# Nanobody variants against a bacterial plasmid stabilization protein

The target, a bacterial plasmid stabilization protein: MKYNIELAQEAAADVDELFYADKKLLARILKKIESLADNPREGKALTGNHKGEFSLRVGAYRIVYELNTSGHIIFILTIKHRKHVY

The starting nanobody, numbered sequentially along its chain: EVQLLESGGGLVQPGGSLRLSCAASGFTFRINSMSWVRQAPGKGPEWVSGITGTDSDTYYADSVKGRFTISRDNSKNTLYLQMNSLRAEDTAVYYCARTYYYGGRWIEHYRGQGTLVTVSS

Modelled complex:
């Protein structure tokens, strides 16, 4: 059963930003996102205020997504650099 | 810069055919779902057809089903709409749009400037 990838407004903007900033990194991130079509629950399930969302890491970046299992949709919410205090 | 440039519009008789093209640039075309949206004079926008990026699954409004075919060529960053058996009510400006499917609806990120299709005898 194959899932379709959809980009929320913020995730689409995040992809566009990476397209101009670092195409090699974007290619790695997109390959990982596309792998979710075969393994939708690969990400870490989030809790609390983010229950129902999943997190998946690619290098220093974090992909947050949700699943619509009835519609077979992986809905990418954001693609952001992990923030570090250091 | 993100661009969507539509072409292929024109004047055609009822029963005729046209093929619309949309050249995409400045963003990652293949991961984005795409749609055609049309707007007839004096009316609100109407979603016509959509195609997903991952599996290129296609979707159509009831008003065009069986007559229109959406397709994409990710190697050319191009979206197409083949329009057959055209009717006067298909007269509209046709927009290429970058969209997503959520909550049972197709929602626009943005659209191009459009190409005019006029179906008139």

All structures here were predicted, and every effect on binding was computed from those models rather than measured.

## Around the binding loops

The first step, I107T, ranked higher than the start and became the parent sequence. Neither isoleucine nor threonine at this CDR3 position made steady contact with the target. Nearby, however, the binder's Tyr100 gained packing against target Ala8, and its Tyr102 against target Asn68 and Ile73. The effect was probably indirect, through how the loop settled.

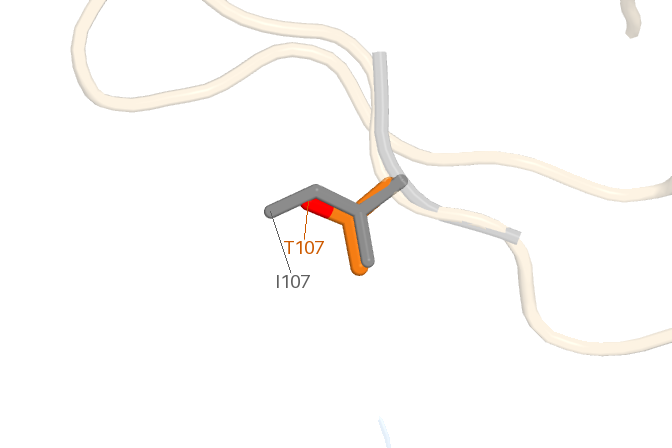
I107T, with no target residue close enough to draw; close-ups show the old side chain in gray, the new one in orange and target residues in blue. These views use one predicted model apiece and draw its polar contacts as dashes; some don't hold up in repeat predictions, and the text doesn't count them.

D57S, in CDR2, ranked about level with the parent sequence and was not kept. Aspartate had hydrogen-bonded to target Asn4, whereas serine found no steady partner, so that bond apparently contributed little.

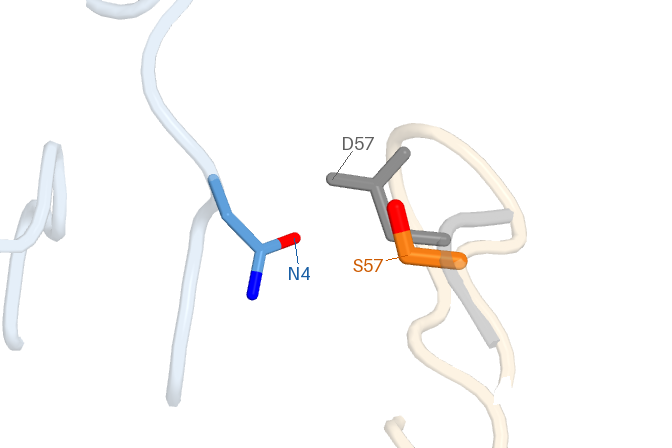
D57S beside target Asn4.

G26D also left the ranking essentially unchanged and was set aside. This CDR1 position bonded to target Tyr20 through its backbone, which aspartate could do just as glycine had.

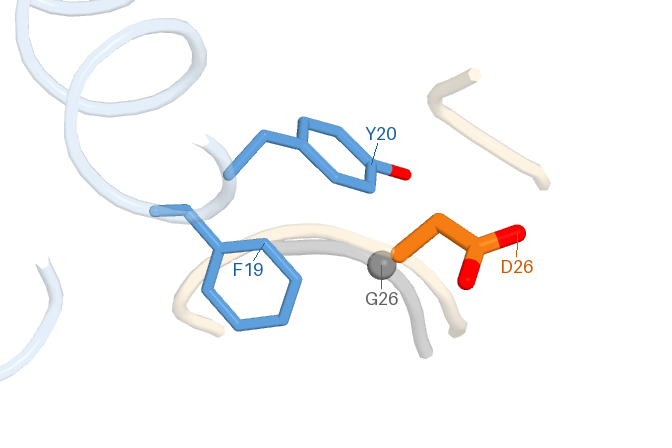
G26D with target Phe19 and Tyr20.

## CDR3 and its neighbors

With Y100P, the design ranked far lower. Tyr100 had lain against target Leu7, Ala8 and Phe75, and the variant could not be placed reliably on the target. Proline removes the broad aromatic surface and constrains the backbone, and either could have unsettled the loop.

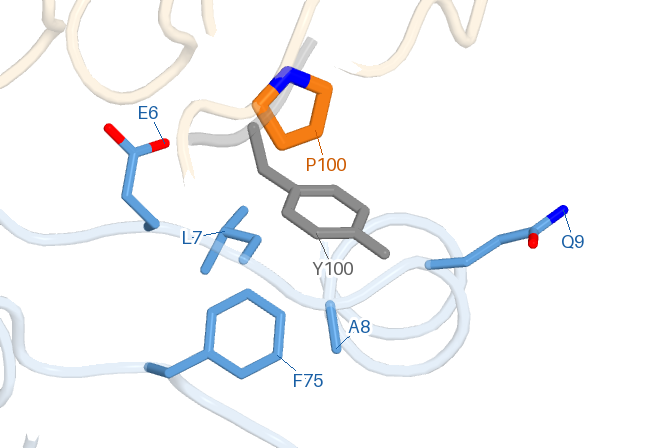
Y100P with target Leu7, Ala8 and Phe75.

S33A+Y102D ranked far lower too, with no dependable model of the complex. In the parent sequence, Ser33 hydrogen-bonded to target Glu6, while Tyr102 bonded to target Glu66 and covered Asn68, Ile73 and Phe75. Alanine lacks the hydroxyl, and aspartate would bring a negative charge near Glu66. Both are plausible costs, but the step did not separate them.

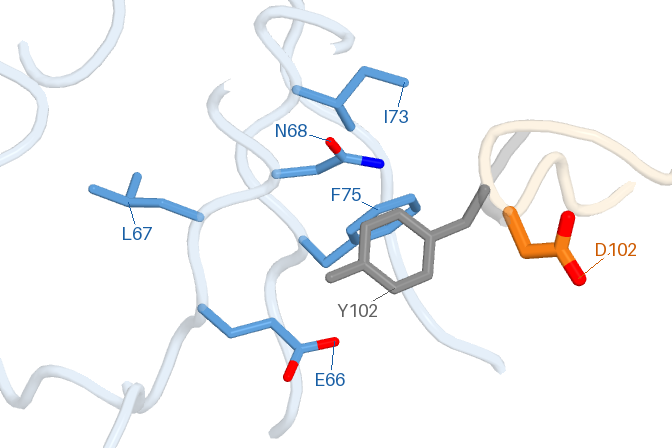
Y102D with target Glu66, Asn68, Ile73 and Phe75.

The pair G26Y+R98Y ranked far lower than the parent sequence, and its position on the target was uncertain. The binder's Arg98 had formed a salt bridge with target Asp16, which tyrosine cannot reproduce. Position 26 had accepted aspartate, but a bulky ring might have disturbed its backbone bond to target Tyr20.

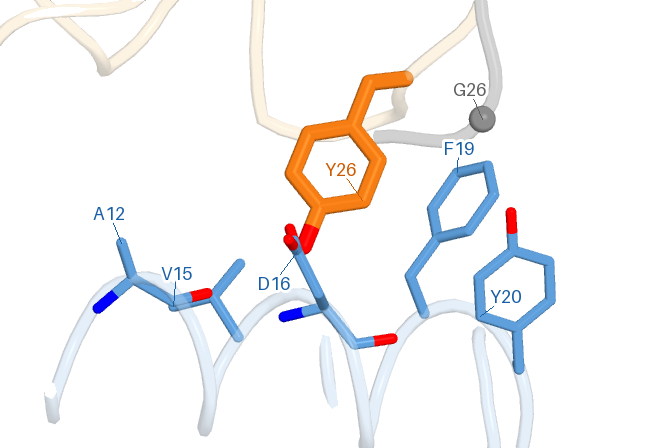
G26Y laid onto the parent sequence's pose, near target Asp16, Phe19 and Tyr20.

H109N made little difference to the ranking and was not carried forward. Histidine had bonded to the backbone of target Leu7 and rested against Gln9 and Ala12. The smaller asparagine retained only the Gln9 packing, suggesting that the other contacts were dispensable here.

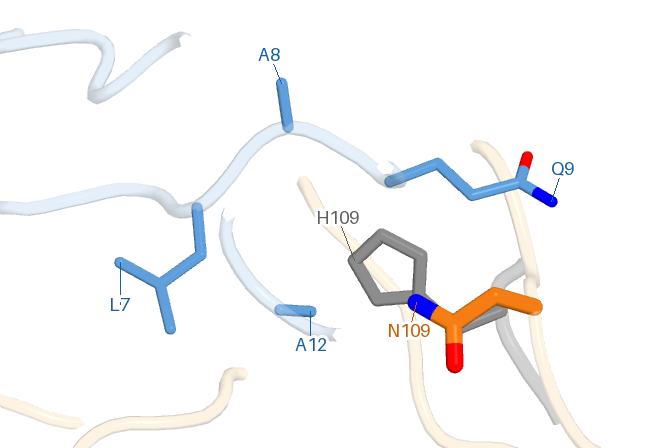
H109N with target Leu7, Gln9 and Ala12.

T52R+D57N ranked about the same as the parent sequence, which stayed in place. Arg52 still lay against target Asn4 but exchanged threonine's hydrogen bond to it for a salt bridge with target Glu6. Asn57 lost the bond that aspartate had made to Asn4. The gain and losses may have cancelled, or each may have been small.

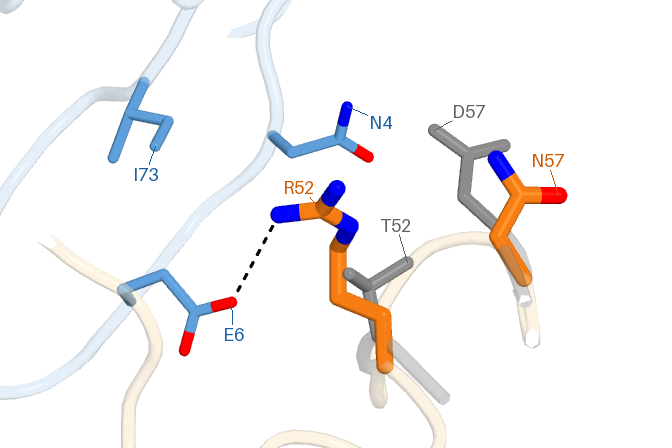
T52R+D57N with target Asn4, Glu6 and Ile73.

## The helical face and the adjoining strand

F27W ranked lower. Like phenylalanine, tryptophan only grazed target Asp16 and Phe19, and the binder's Ile31 lost its packing against target Ile5. The larger ring may have displaced CDR1 without adding a useful contact.

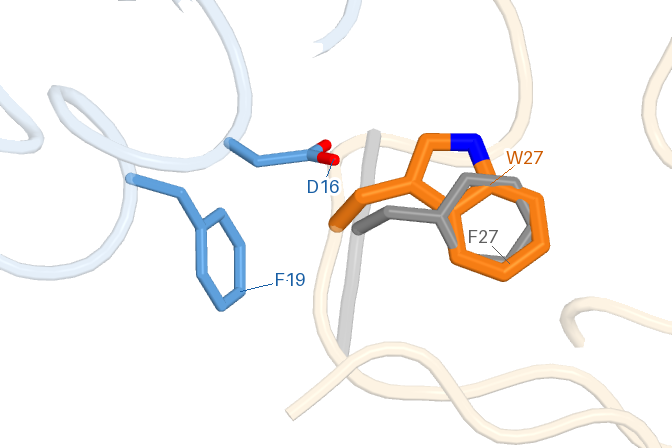
F27W near target Asp16 and Phe19.

R98I sent the design far lower in the ranking and left no trustworthy binding geometry. Isoleucine has neither the reach nor the charge to pair with target Asp16. As a single change, it pointed to Arg98 as an anchor, whose loss could also have been enough to explain G26Y+R98Y.

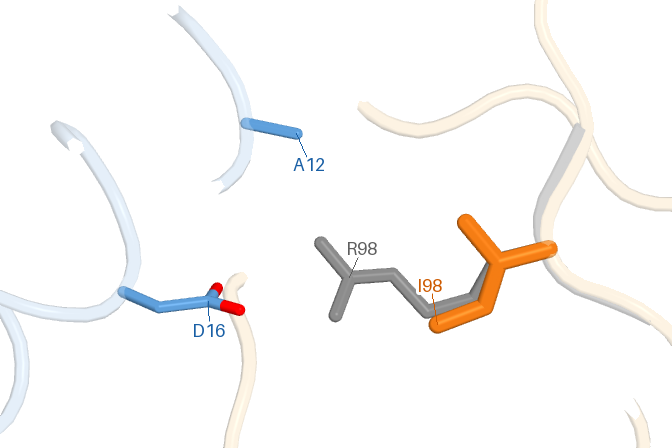
R98I laid onto the parent sequence's pose, with target Ala12 and Asp16.

T28V ranked higher and joined I107T in the parent sequence. Threonine had packed against target Leu30 alone, while valine also reached Val15 and Phe19. The two side chains have nearly the same shape, but valine carries a methyl in place of the hydroxyl, which probably suited this hydrophobic patch on the helices.

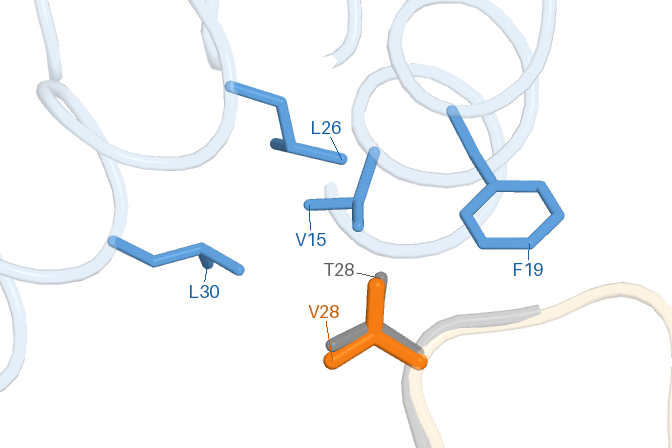
T28V among target Val15, Phe19, Leu26 and Leu30.

Tried again on the new parent sequence, H109N ranked about level and was not retained. Histidine's bond to the target Leu7 backbone and its packing against Leu7 and Ala12 disappeared, again leaving only the contact with Gln9.

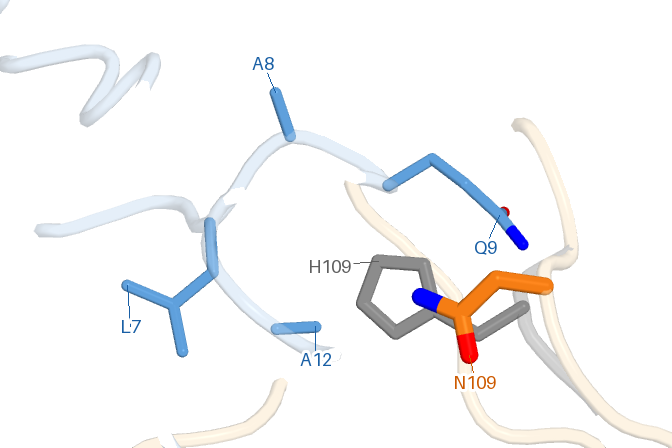
H109N beside target Leu7, Ala8, Gln9 and Ala12.

The combination I31T+Y101N ranked far lower. Ile31 had lain against target Ile5 and Glu34, whereas threonine touched Leu30 instead. Asn101 preserved the backbone bond to target Glu6 but lost tyrosine's packing against Ile73, and the binder's Thr54 no longer packed against target Ile5. Reduced hydrophobic coverage of the strands is a likely explanation, though neither change can be singled out.

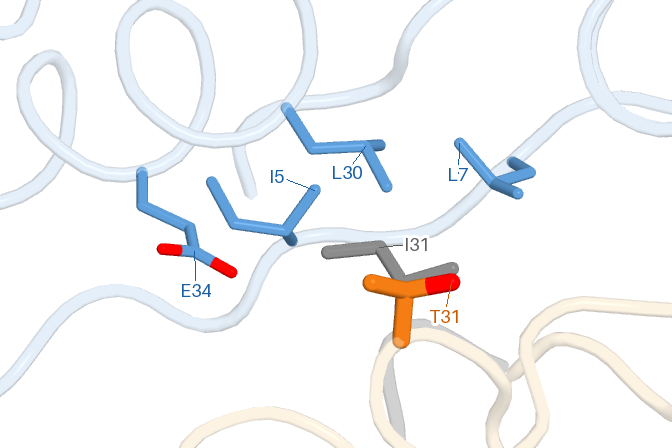
I31T with target Ile5, Leu7, Leu30 and Glu34.

N32F+D55N ranked higher, and both changes entered the parent sequence. Asn32 had scarcely reached target Leu7 and Ala12, while phenylalanine packed against both and against Val15, matching a nonpolar ring to a nonpolar surface. In CDR2, Asp55 had simply rested on target Asn4. Asparagine kept that contact and added hydrogen bonds to the target Lys2 backbone and, through both its side chain and backbone, to Asn4. The binder's Thr52 also gained a bond to Asn4, although its Thr54 lost packing against target Ile5. The improvement could have come from the ring, the polar network or both.

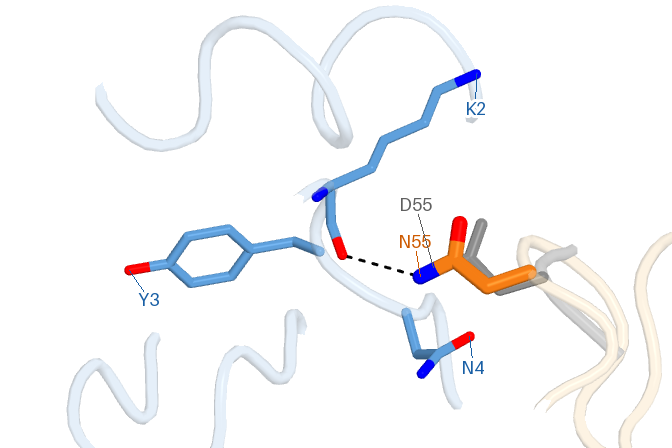
D55N with target Lys2, Tyr3 and Asn4.

After F27T the ranking held about steady, so phenylalanine stayed. Threonine hydrogen-bonded to and packed against target Asp16, which the ring had only brushed. The binder's Val2 also met Asp16, and its Ile31 met target Leu30. The contacts do not explain why these additions brought no gain.

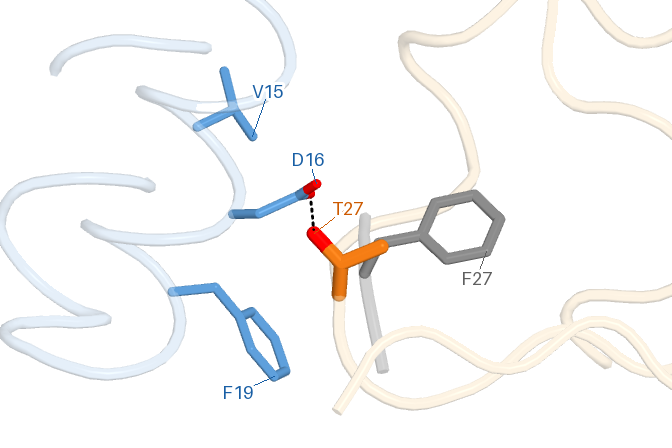
F27T with target Val15, Asp16 and Phe19.

## The loops over the target's strands

Y100P+H109N ranked lower than the parent sequence. Pro100 only skimmed target Glu6 and Leu7, giving up tyrosine's packing against Leu7, Ala8 and Phe75. Asn109 lost histidine's backbone partner, target Leu7, and hardly reached Ala12, while the binder's Tyr101 came off target Ile73. The earlier single changes suggest that proline was the main cause, although it had been tested alone on a different parent sequence.

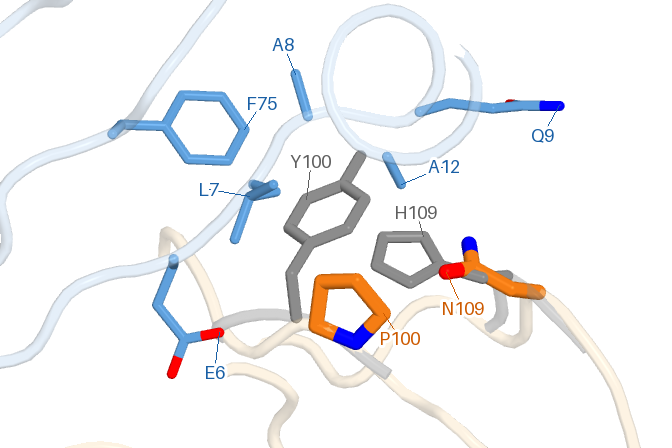
Y100P+H109N with target Glu6, Leu7, Ala8, Gln9, Ala12 and Phe75.

N55L+Y102V ranked on a par with the parent sequence and was not adopted. Leu55 kept the backbone bond to target Asn4 and replaced asparagine's side-chain bonds with packing along Lys2, Tyr3 and Asn4. Val102 held on to target Phe75 and touched Glu6, but lost the bond to Glu66 and the contacts with Asn68 and Ile73. The binder's Tyr101 also lost Ile73. New packing may have offset these losses, and neither original side chain appeared essential in this combination.

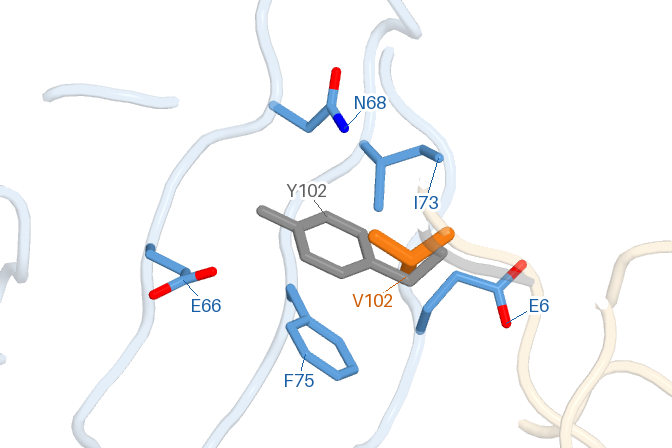
Y102V with target Glu6, Glu66, Asn68, Ile73 and Phe75.

## The interface as a whole

The best design carried T28V+N32F+D55N+I107T. It ranked far higher than the start, and its interface was predicted with confidence.

Its sequence: EVQLLESGGGLVQPGGSLRLSCAASGFVFRIFSMSWVRQAPGKGPEWVSGITGTNSDTYYADSVKGRFTISRDNSKNTLYLQMNSLRAEDTAVYYCARTYYYGGRWTEHYRGQGTLVTVSS

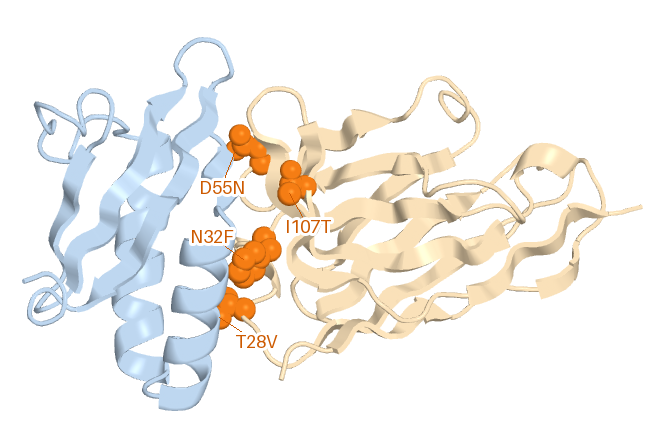
The final complex, with the target in pale blue, the binder in pale orange and the side chains that differ from the start as orange spheres.

The predictions favor a binder that covers the target's helices and adjoining strand with nonpolar CDR1 side chains. The clearest case was Val28, against target Phe19 and Leu30. Phe32, against target Leu7, Ala12 and Val15, and Ile31, against target Ile5, fit the same pattern but were tested only in paired changes. In CDR3, the models favor a long, positive Arg98 opposite target Asp16 and an aromatic Tyr100 over target Leu7, Ala8 and Phe75, with threonine preferred to isoleucine at 107.

Around that core, the best model paired the binder's Arg30 with target Glu34, its Ser33 and Tyr101 backbone with target Glu6, and polar CDR2 residues with target Asn4. Binder positions 26, 57 and 109 each tolerated a small polar replacement, and 52, 55 and 102 accepted substitutions within pairs, so extra hydrogen bonds were a poor guide to predicted binding. The predictions argue against losing Arg98, proline at 100 and tryptophan at 27. With less certainty about the individual changes, they also disfavor alanine at 33 together with aspartate at 102, and small polar side chains at both 31 and 101.